Researcher: The target is a DUF3168 domain-containing protein, with this sequence: MLPIAPMPDVELVAIDLLAEVLDDSVTVGSEWPEDLAQHLPVVAVSLGPSGGSAIKAVTANRGLDIDVLAPTKGEARDLAALVSAHLIAAQGTKRPGAQIYGVDETSFIWLPDPVTNIPRYVLVMSMVVRPA

The starting antibody Fv, numbered sequentially along its heavy chain (HC) and light chain (LC), is: VH: QVQLQQSDAELVKPGASVKISCKASGYTFTDRSIHWVKQKPEQGLEWIGYINPKFGRTKYNEKFKGKATLTADKSSSTAYMQLNSLTSEDSAVYFCKMSKDGYWGQGTTLTVSS VL: DIVMTQSQKFMSTSLGNRVSVTCKASQNVGRFLAWFQQKPGQSPKTLIYSATRRASGVPDRFTGSGSGTDFTLTINNVQSEDLAEYFCQQTHLPPRTFGGGTKLEIK

Here is the predicted structure of the unmutated complex.
Amino acid sequence: MLPIAPMPDVELVAIDLLAEVLDDSVTVGSEWPEDLAQHLPVVAVSLGPSGGSAIKAVTANRGLDIDVLAPTKGEARDLAALVSAHLIAAQGTKRPGAQIYGVDETSFIWLPDPVTNIPRYVLVMSMVVRPA
Amino acid sequence: QVQLQQSDAELVKPGASVKISCKASGYTFTDRSIHWVKQKPEQGLEWIGYINPKFGRTKYNEKFKGKATLTADKSSSTAYMQLNSLTSEDSAVYFCKMSKDGYWGQGTTLTVSS
Amino acid sequence: DIVMTQSQKFMSTSLGNRVSVTCKASQNVGRFLAWFQQKPGQSPKTLIYSATRRASGVPDRFTGSGSGTDFTLTINNVQSEDLAEYFCQQTHLPPRTFGGGTKLEIK
């Protein structure tokens, strides 16, 4: 009899990984901090609308929407590229509670915040995981 | 191997300024922030702030704004902390520390005495 | 400021025992908590970061656990070289405050 295990929280997996590898000066979380300007640069990770489904109760393909905000466009771009590189480099690795099989960057877009004009890049990533 | 080498102990008079150095080696200096920590024998550890040497961006404990100024020189891979308007309350051991699971410097003892 | 409380200032144990050092945050800090070891006359050494991650070169008998407000550093199979003071630090919001420390003695 196979044990019942829910699919990993991919949002938390990504946040934990990024918080581990990114410098202490980068704020990583699931939401924008309330005092955004005081916390820049910020990487905010959320489960995207293109979230996947369980495939034969073995793996899940999940979408991640990632906001990368920084004081300048260049800093935001460099940080976004670094975030994508770290997530892609996690392919084939095991994290607490999750085996990561595949990570792809599906979008990398300059999209400054229209209200504040704070520089922002938006990443869309996909991640294939199983419980581990 | 990663190392943070701090400048030698300082003995200074009240009202003076001092600049403590922290030379990094064994890693890419701009990849990690350098934190500064104050330790007095009976009062434990206090976080002073950090500097991100890639962009020169700093964050300070409000308690130390105006007292401490953090800088970094990329060409020499060295972070600095300047302490101004010294009083006996500034006598302590000061550490630099690399971010994350980073290494600590050996400490610099500052004694402020008339 | 987030207050970090280590309620036991002293702990005494014997070689080979298991000991747990606790740390409580005055508000939720997620998993943004570090543990440090400081032996007499030495600079601190990072043991644990991100609540559960061992720093490079730290023996696996040191484990960190907890999230939110309640955190524990567990030392299994205590060795004589573990005689030290242990500090927690929250790394969630500036100022990155430290706990008051817990001194571990070995009988």
């Amino acid at each position: 009899m196979l044990p019942i295990a829910p699919m990993p929280d991919v949002e938390l997996v990504a946040i934990d990984l990024l918080a581990e590898v990114l410098d202490d000066s980068v704020t990583v979380g699931s939401e924008w901090p309330e005092d955004l300007a005081q916390h820049l640069p910020v990487v905010a990770v959320s489960l995207g609308p293109s979230g996947g489904s369980a495939i034969k109760a073995v793996t899940a393909n999940r979408g991640l929407d990632i906001d990368v905000l920084a004081p300048t466009k260049g800093e935001a771009r460099d940080l976004a590229a670094l975030v994508s590189a770290h997530l892609i480099a996690a392919q084939g690795t095991k994290r607490p509670g999750a085996q990561i099989y595949g990570v792809d960057e599906t979008s990398f877009i300059w999209l400054p915040d229209p209200v504040t004009n704070i520089p922002r890049y938006v990443l869309v990533m996909s991640m294939v995981v199983r419980p581990a | 191997q990663v190392q943070l080498q701090q400048s030698d102990a300082e003995l200074v008079k009240p009202g003076a300024s001092v600049k403590i150095s922290c030379k990094a080696s064994g890693y890419t200096f701009t990849d990690r922030s350098i934190h500064w920590v104050k330790q007095k024998p009976e009062q434990g550890l206090e976080w002073i702030g950090y500097i991100n040497p890639k962009f020169g961006r700093t964050k300070y404990n409000e308690k130390f704004k105006g007292k401490a100024t953090l800088t970094a020189d990329k060409s020499s891979s060295t972070a600095y902390m300047q302490l101004n308007s010294l009083t006996s309350e500034d006598s302590a051991v000061y550490f630099c520390k690399m971010s994350k699971d980073g290494y600590w410097g050996q400490g610099t003892t500052l004694t402020v005495s008339s | 400021d987030i207050v970090m409380t280590q309620s036991q200032k002293f702990m005494s144990t014997s070689l080979g025992n298991r000991v747990s050092v606790t740390c409580k945050a005055s508000q939720n800090v997620g998993r943004f908590l570090a543990w440090f070891q400081q032996k007499p006359g030495q600079s601190p050494k990072t043991l644990i970061y991100s609540a559960t991650r061992r720093a490079s070169g730290v023996p696996d008998r040191f484990t960190g656990s907890g999230s939110g407000t309640d955190f524990t550093l567990t030392i299994n199979n205590v060795q004589s070289e573990d005689l030290a003071e242990y500090f927690c630090q929250q790394t969630h919001l500036p100022p990155r405050t430290f706990g008051g420390g817990t001194k571990l003695e070995i009988k």

Modeller: None of these binders has been made or tested, so every structure and binding effect is a prediction.

Researcher: Is the HC K100E/LC R31Y mutant a worse binder than the starting design, our reference?

Modeller: Yes, it is predicted to be far worse. In the reference, HC Lys100 forms a salt bridge with target Asp24, and LC Arg31 forms another with target Asp16. Removing both and bringing a negative charge to an acidic loop is probably costly, but the mutant has no reliable docked structure to check.

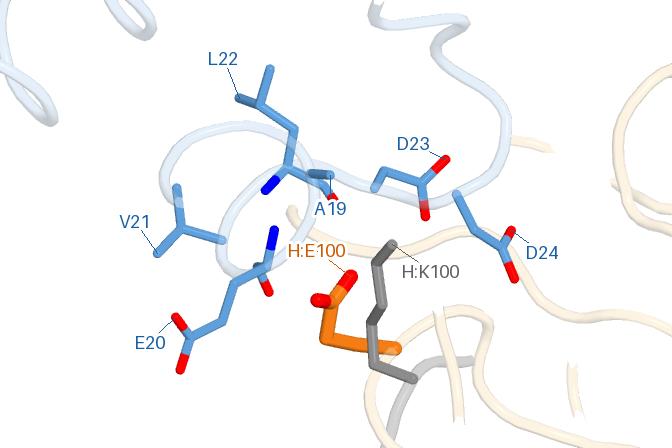
HC K100E is shown near target Ala19 to Asp24, with the old side chain gray, the new one orange and target residues blue. Dashes in these pictures mark polar contacts in a single prediction; some don't hold up in repeat predictions, and the text doesn't count them.

Researcher: What does HC S33Y/F55N do to the strength of the complex?

Modeller: It greatly weakens the modelled complex. HC Ser33 hydrogen-bonds to target Asp23, while HC Phe55 rests against target Glu75. Tyrosine may be too bulky for the serine's place, and asparagine offers less surface than phenylalanine. The mutant's placement is uncertain, so neither explanation is established.

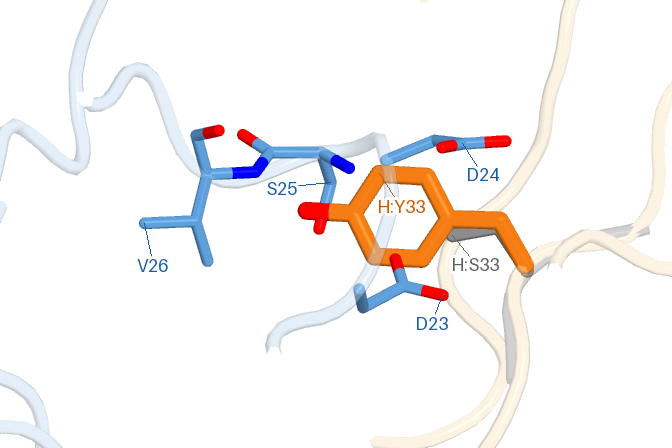
HC S33Y is overlaid on the reference pose, beside target Asp23 to Val26.

Researcher: Where does HC F55Y/R57L land relative to the reference?

Modeller: Below it in predicted binding. HC Tyr55 keeps the contact with target Glu75. HC Leu57 touches target Pro41, but gives up the arginine's contact with target Pro71 and its salt bridge to Glu75. Losing that polar partner for the glutamate seems the likelier cause.

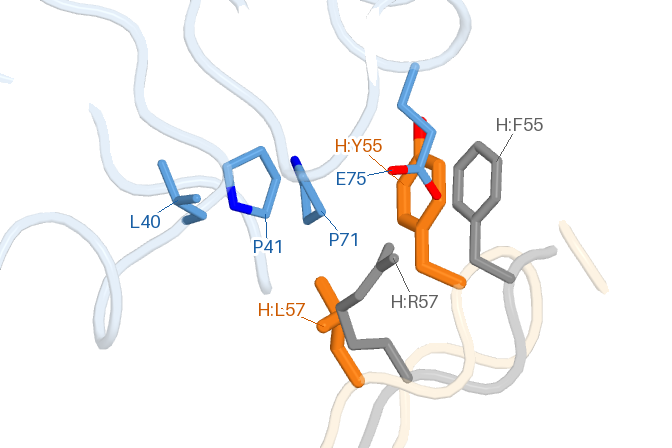
HC F55Y/R57L is shown with target Leu40, Pro41, Pro71 and Glu75.

Researcher: Would HC R32D/S99N leave the antibody binding any differently?

Modeller: Yes, it is expected to bind far more weakly. HC Arg32 only grazes target Asp23, whereas HC Ser99 hydrogen-bonds to it and sits against target Asp24. Aspartate could repel this acidic pair and asparagine could crowd it, though no dependable binding arrangement emerges to confirm either.

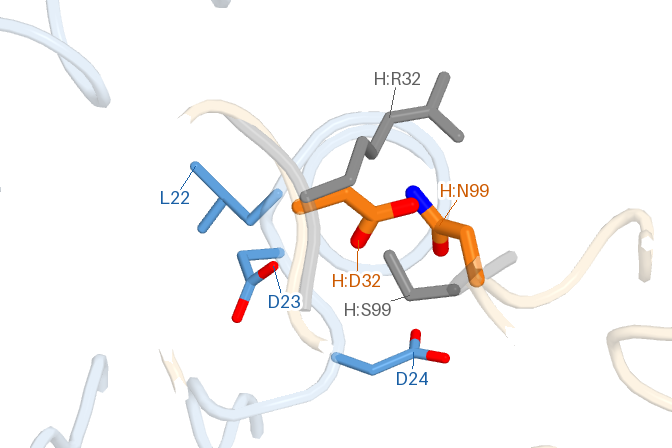
HC R32D/S99N is shown with target Leu22, Asp23 and Asp24.

Researcher: If the binder carried LC P94L, would its binding get stronger?

Modeller: Yes, much stronger in the prediction. LC Pro94, in CDR-L3, has no lasting target contact. Leucine lies against target His39 and makes a backbone hydrogen bond to it. Unlike proline, it has a backbone NH and allows the loop more freedom, which may help. Elsewhere, HC Tyr50 gains a hydrogen bond to the backbone of target Ser25, while HC Lys100 loses its salt bridge. This mutant becomes the reference.

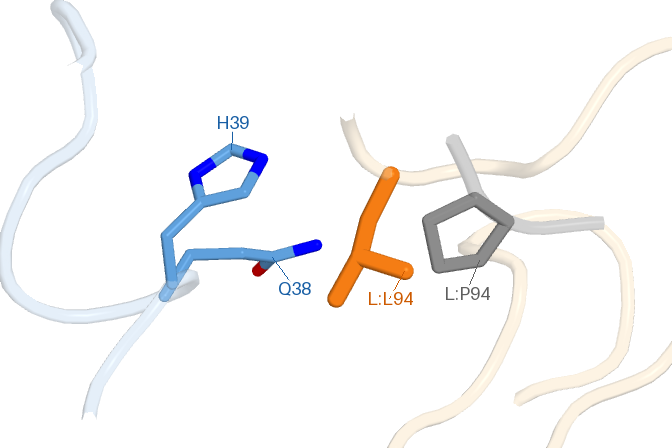
LC P94L is shown with target Gln38 and His39.

Researcher: In the model, does HC N52Y/LC G30Y tighten or loosen the complex?

Modeller: It tightens the modelled complex. HC position 52 trades a hydrogen bond to target Ser25 for contact with target Asp23. In CDR-L1, where glycine makes no persistent contact, LC Tyr30 reaches target Ile15 and Gly29 and hydrogen-bonds to target Ser30. Its ring and hydroxyl seem suited to that partly nonpolar, partly polar patch, although either substitution could contribute. Both carry forward into the new reference.

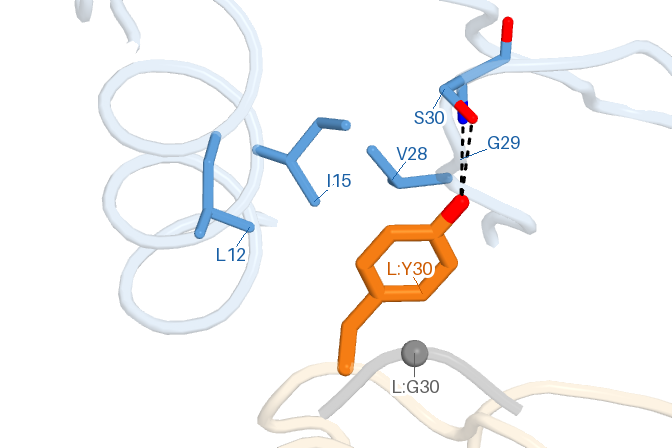
LC G30Y is shown with target Leu12, Ile15, Val28, Gly29 and Ser30.

Researcher: Is the HC D31R mutant worse at binding than that reference?

Modeller: No, it is predicted to be equivalent. Both side chains merely brush target Asp23, so this CDR-H1 position is probably too peripheral for its charge to matter. The reference stays.

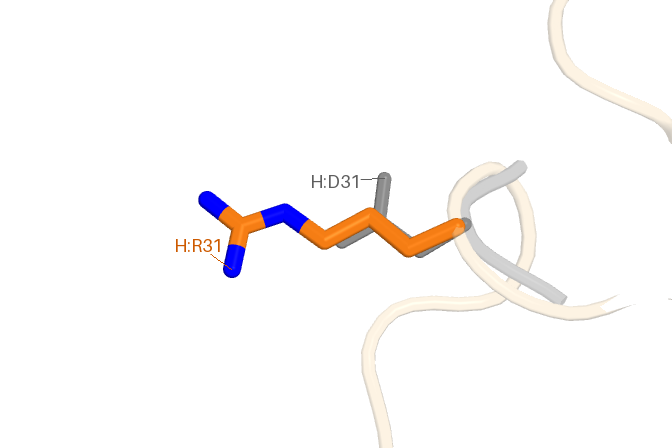
HC D31R is shown, with no target residue near enough to draw.

Researcher: What does HC Y52F/S99R do to the strength of the complex?

Modeller: It weakens the predicted complex. HC Phe52 still meets target Asp23. HC Arg99, however, loses the serine's hydrogen bonds to Asp23 and the target Asp24 backbone, and finds no stable partner. Its charge complements the loop, but its length may not fit. The reference is unchanged.

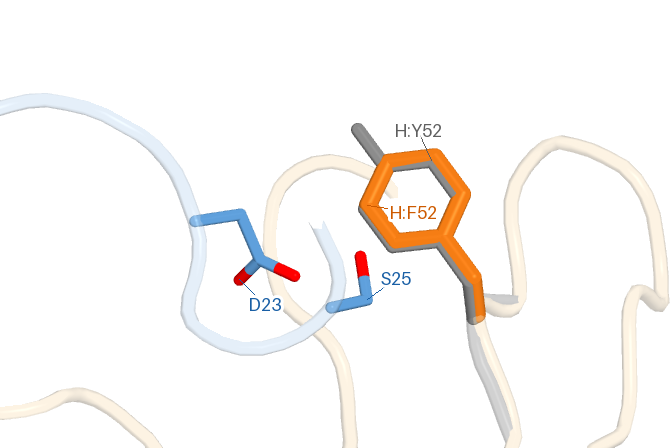
HC Y52F is shown with target Asp23 and Ser25.

Researcher: Where does HC R57D/LC R53A land?

Modeller: Below the reference, by prediction. HC Arg57 pairs with target Glu75, and LC Arg53 with target Glu20. Both salt bridges disappear: the alanine no longer engages the target, and the aspartate puts a like charge beside Glu75. Either change could account for the decline.

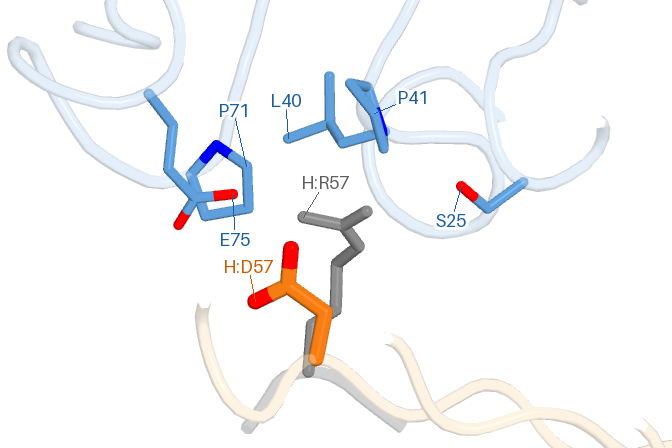
HC R57D is shown with target Ser25, Leu40, Pro41, Pro71 and Glu75.

Researcher: Would HC S99V/LC L93F change the binding?

Modeller: Yes, the computed binding is far weaker, so neither is kept. HC Val99 still touches target Asp24, but puts a branched, nonpolar group where serine makes hydrogen bonds. LC Leu93 nestles against target His39, which phenylalanine only skims. Both sites may fit their larger replacements poorly.

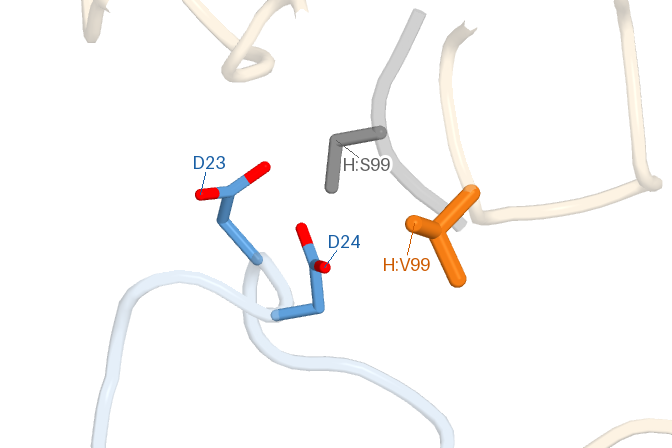
HC S99V is shown with target Asp23 and Asp24.

Researcher: With HC S99G/LC F32N, would binding get stronger?

Modeller: No, it is expected to stay about the same, and the reference stands. HC Gly99 loses the serine's hydrogen bonds, while LC Asn32 gives up most of the phenylalanine's contact with target Ala19 and Val28. HC Ser33 and HC His35 gain hydrogen bonds to target Asp24, perhaps compensating. This suggests that small size matters more at HC position 99 than the hydroxyl does.

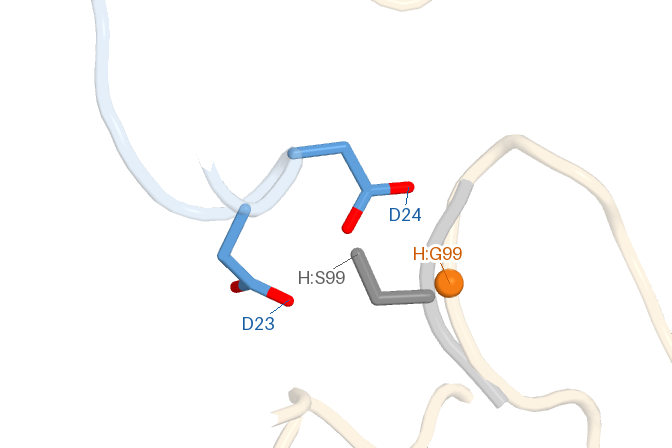
HC S99G is shown with target Asp23 and Asp24.

Researcher: Does HC F55Y/LC F32Q tighten or loosen the modelled complex?

Modeller: It tightens it in the model. HC Tyr55 stays against target Glu75 and adds a hydrogen bond to target Asp78. LC Gln32 retains contact with target Ala19 and hydrogen-bonds to the backbone of target Val28, which the shorter asparagine does not. Each adds a polar bond that phenylalanine's side chain cannot make, so the credit may be shared. Both enter the reference.

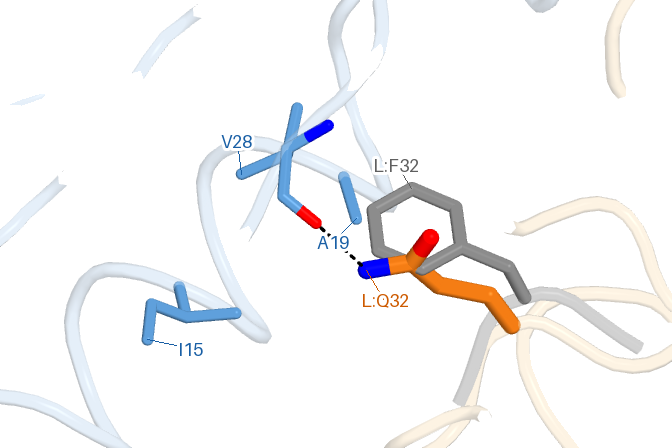
LC F32Q is shown with target Ile15, Ala19 and Val28.

Researcher: Is HC R57Y worse at binding than this reference?

Modeller: No, the two are predicted to be on par, so arginine stays. Tyrosine replaces the salt bridge to target Glu75 with a hydrogen bond and lies along target Pro41 and Pro71, although HC Tyr55 and HC Lys59 lose some hydrogen bonds. Taken with the leucine and aspartate mutants, this suggests that Glu75 needs a hydrogen-bond donor, charged or not.

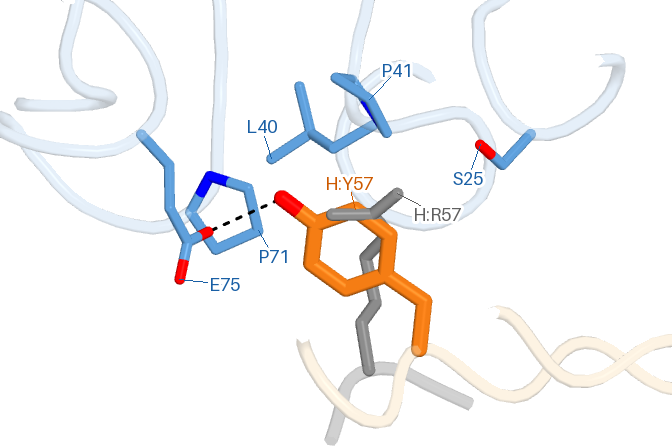
HC R57Y is shown with target Ser25, Leu40, Pro41, Pro71 and Glu75.

Researcher: What does HC K100Y/LC Y30S do to the strength of the complex?

Modeller: It weakens the computed complex, and is not kept. HC Tyr100 touches target Glu20 and Val21, but the backbone hydrogen bond to target Asp24 is gone. LC Ser30 only grazes target Asp16, abandoning the tyrosine's contacts with target Leu12, Ile15, Gly29 and Ser30. That lost coverage is a plausible cause, but the two effects cannot be separated.

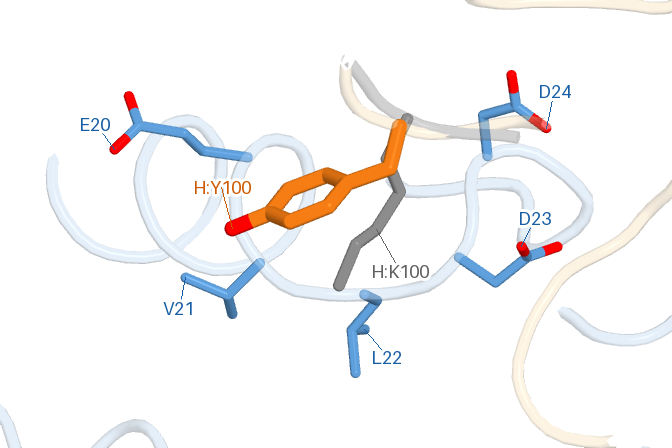
HC K100Y is shown with target Glu20 to Asp24.

Researcher: Which design is best overall?

Modeller: The one combining HC N52Y/F55Y with LC G30Y/F32Q/P94L. It has a confidently modelled interface and is predicted to bind far better than the starting design.

Its sequence is: VH: QVQLQQSDAELVKPGASVKISCKASGYTFTDRSIHWVKQKPEQGLEWIGYIYPKYGRTKYNEKFKGKATLTADKSSSTAYMQLNSLTSEDSAVYFCKMSKDGYWGQGTTLTVSS VL: DIVMTQSQKFMSTSLGNRVSVTCKASQNVYRQLAWFQQKPGQSPKTLIYSATRRASGVPDRFTGSGSGTDFTLTINNVQSEDLAEYFCQQTHLLPRTFGGGTKLEIK

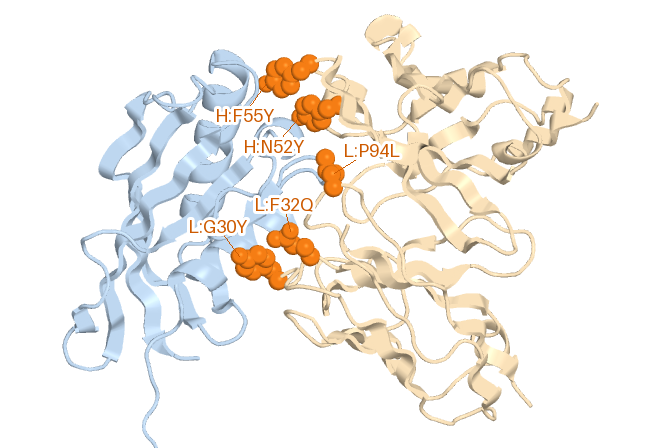
The final complex shows the target in pale blue, the binder in pale orange and the changed side chains as orange spheres.

Researcher: What does this target want from a binder?

Modeller: The predictions favor small residues at HC positions 33 and 99 against the target's Asp23–Asp24 loop, with HC Tyr52 and HC Lys100 alongside. They favor hydrogen-bond donors facing target Glu75 and Asp78: tyrosine at HC 55, and arginine or tyrosine at HC 57. LC Arg31 and LC Arg53 supply countercharges for target Asp16 and Glu20.

LC Leu94 at target His39 is the clearest single gain, with LC Leu93 beside it. LC Tyr30 and LC Gln32 combine surface contact with hydrogen bonds around target Val28 to Ser30. Most of these preferences are inferred from paired substitutions, but they argue against adding acidic residues near the target's carboxylates, enlarging HC 33 or 99, and removing a salt bridge without a replacement interaction.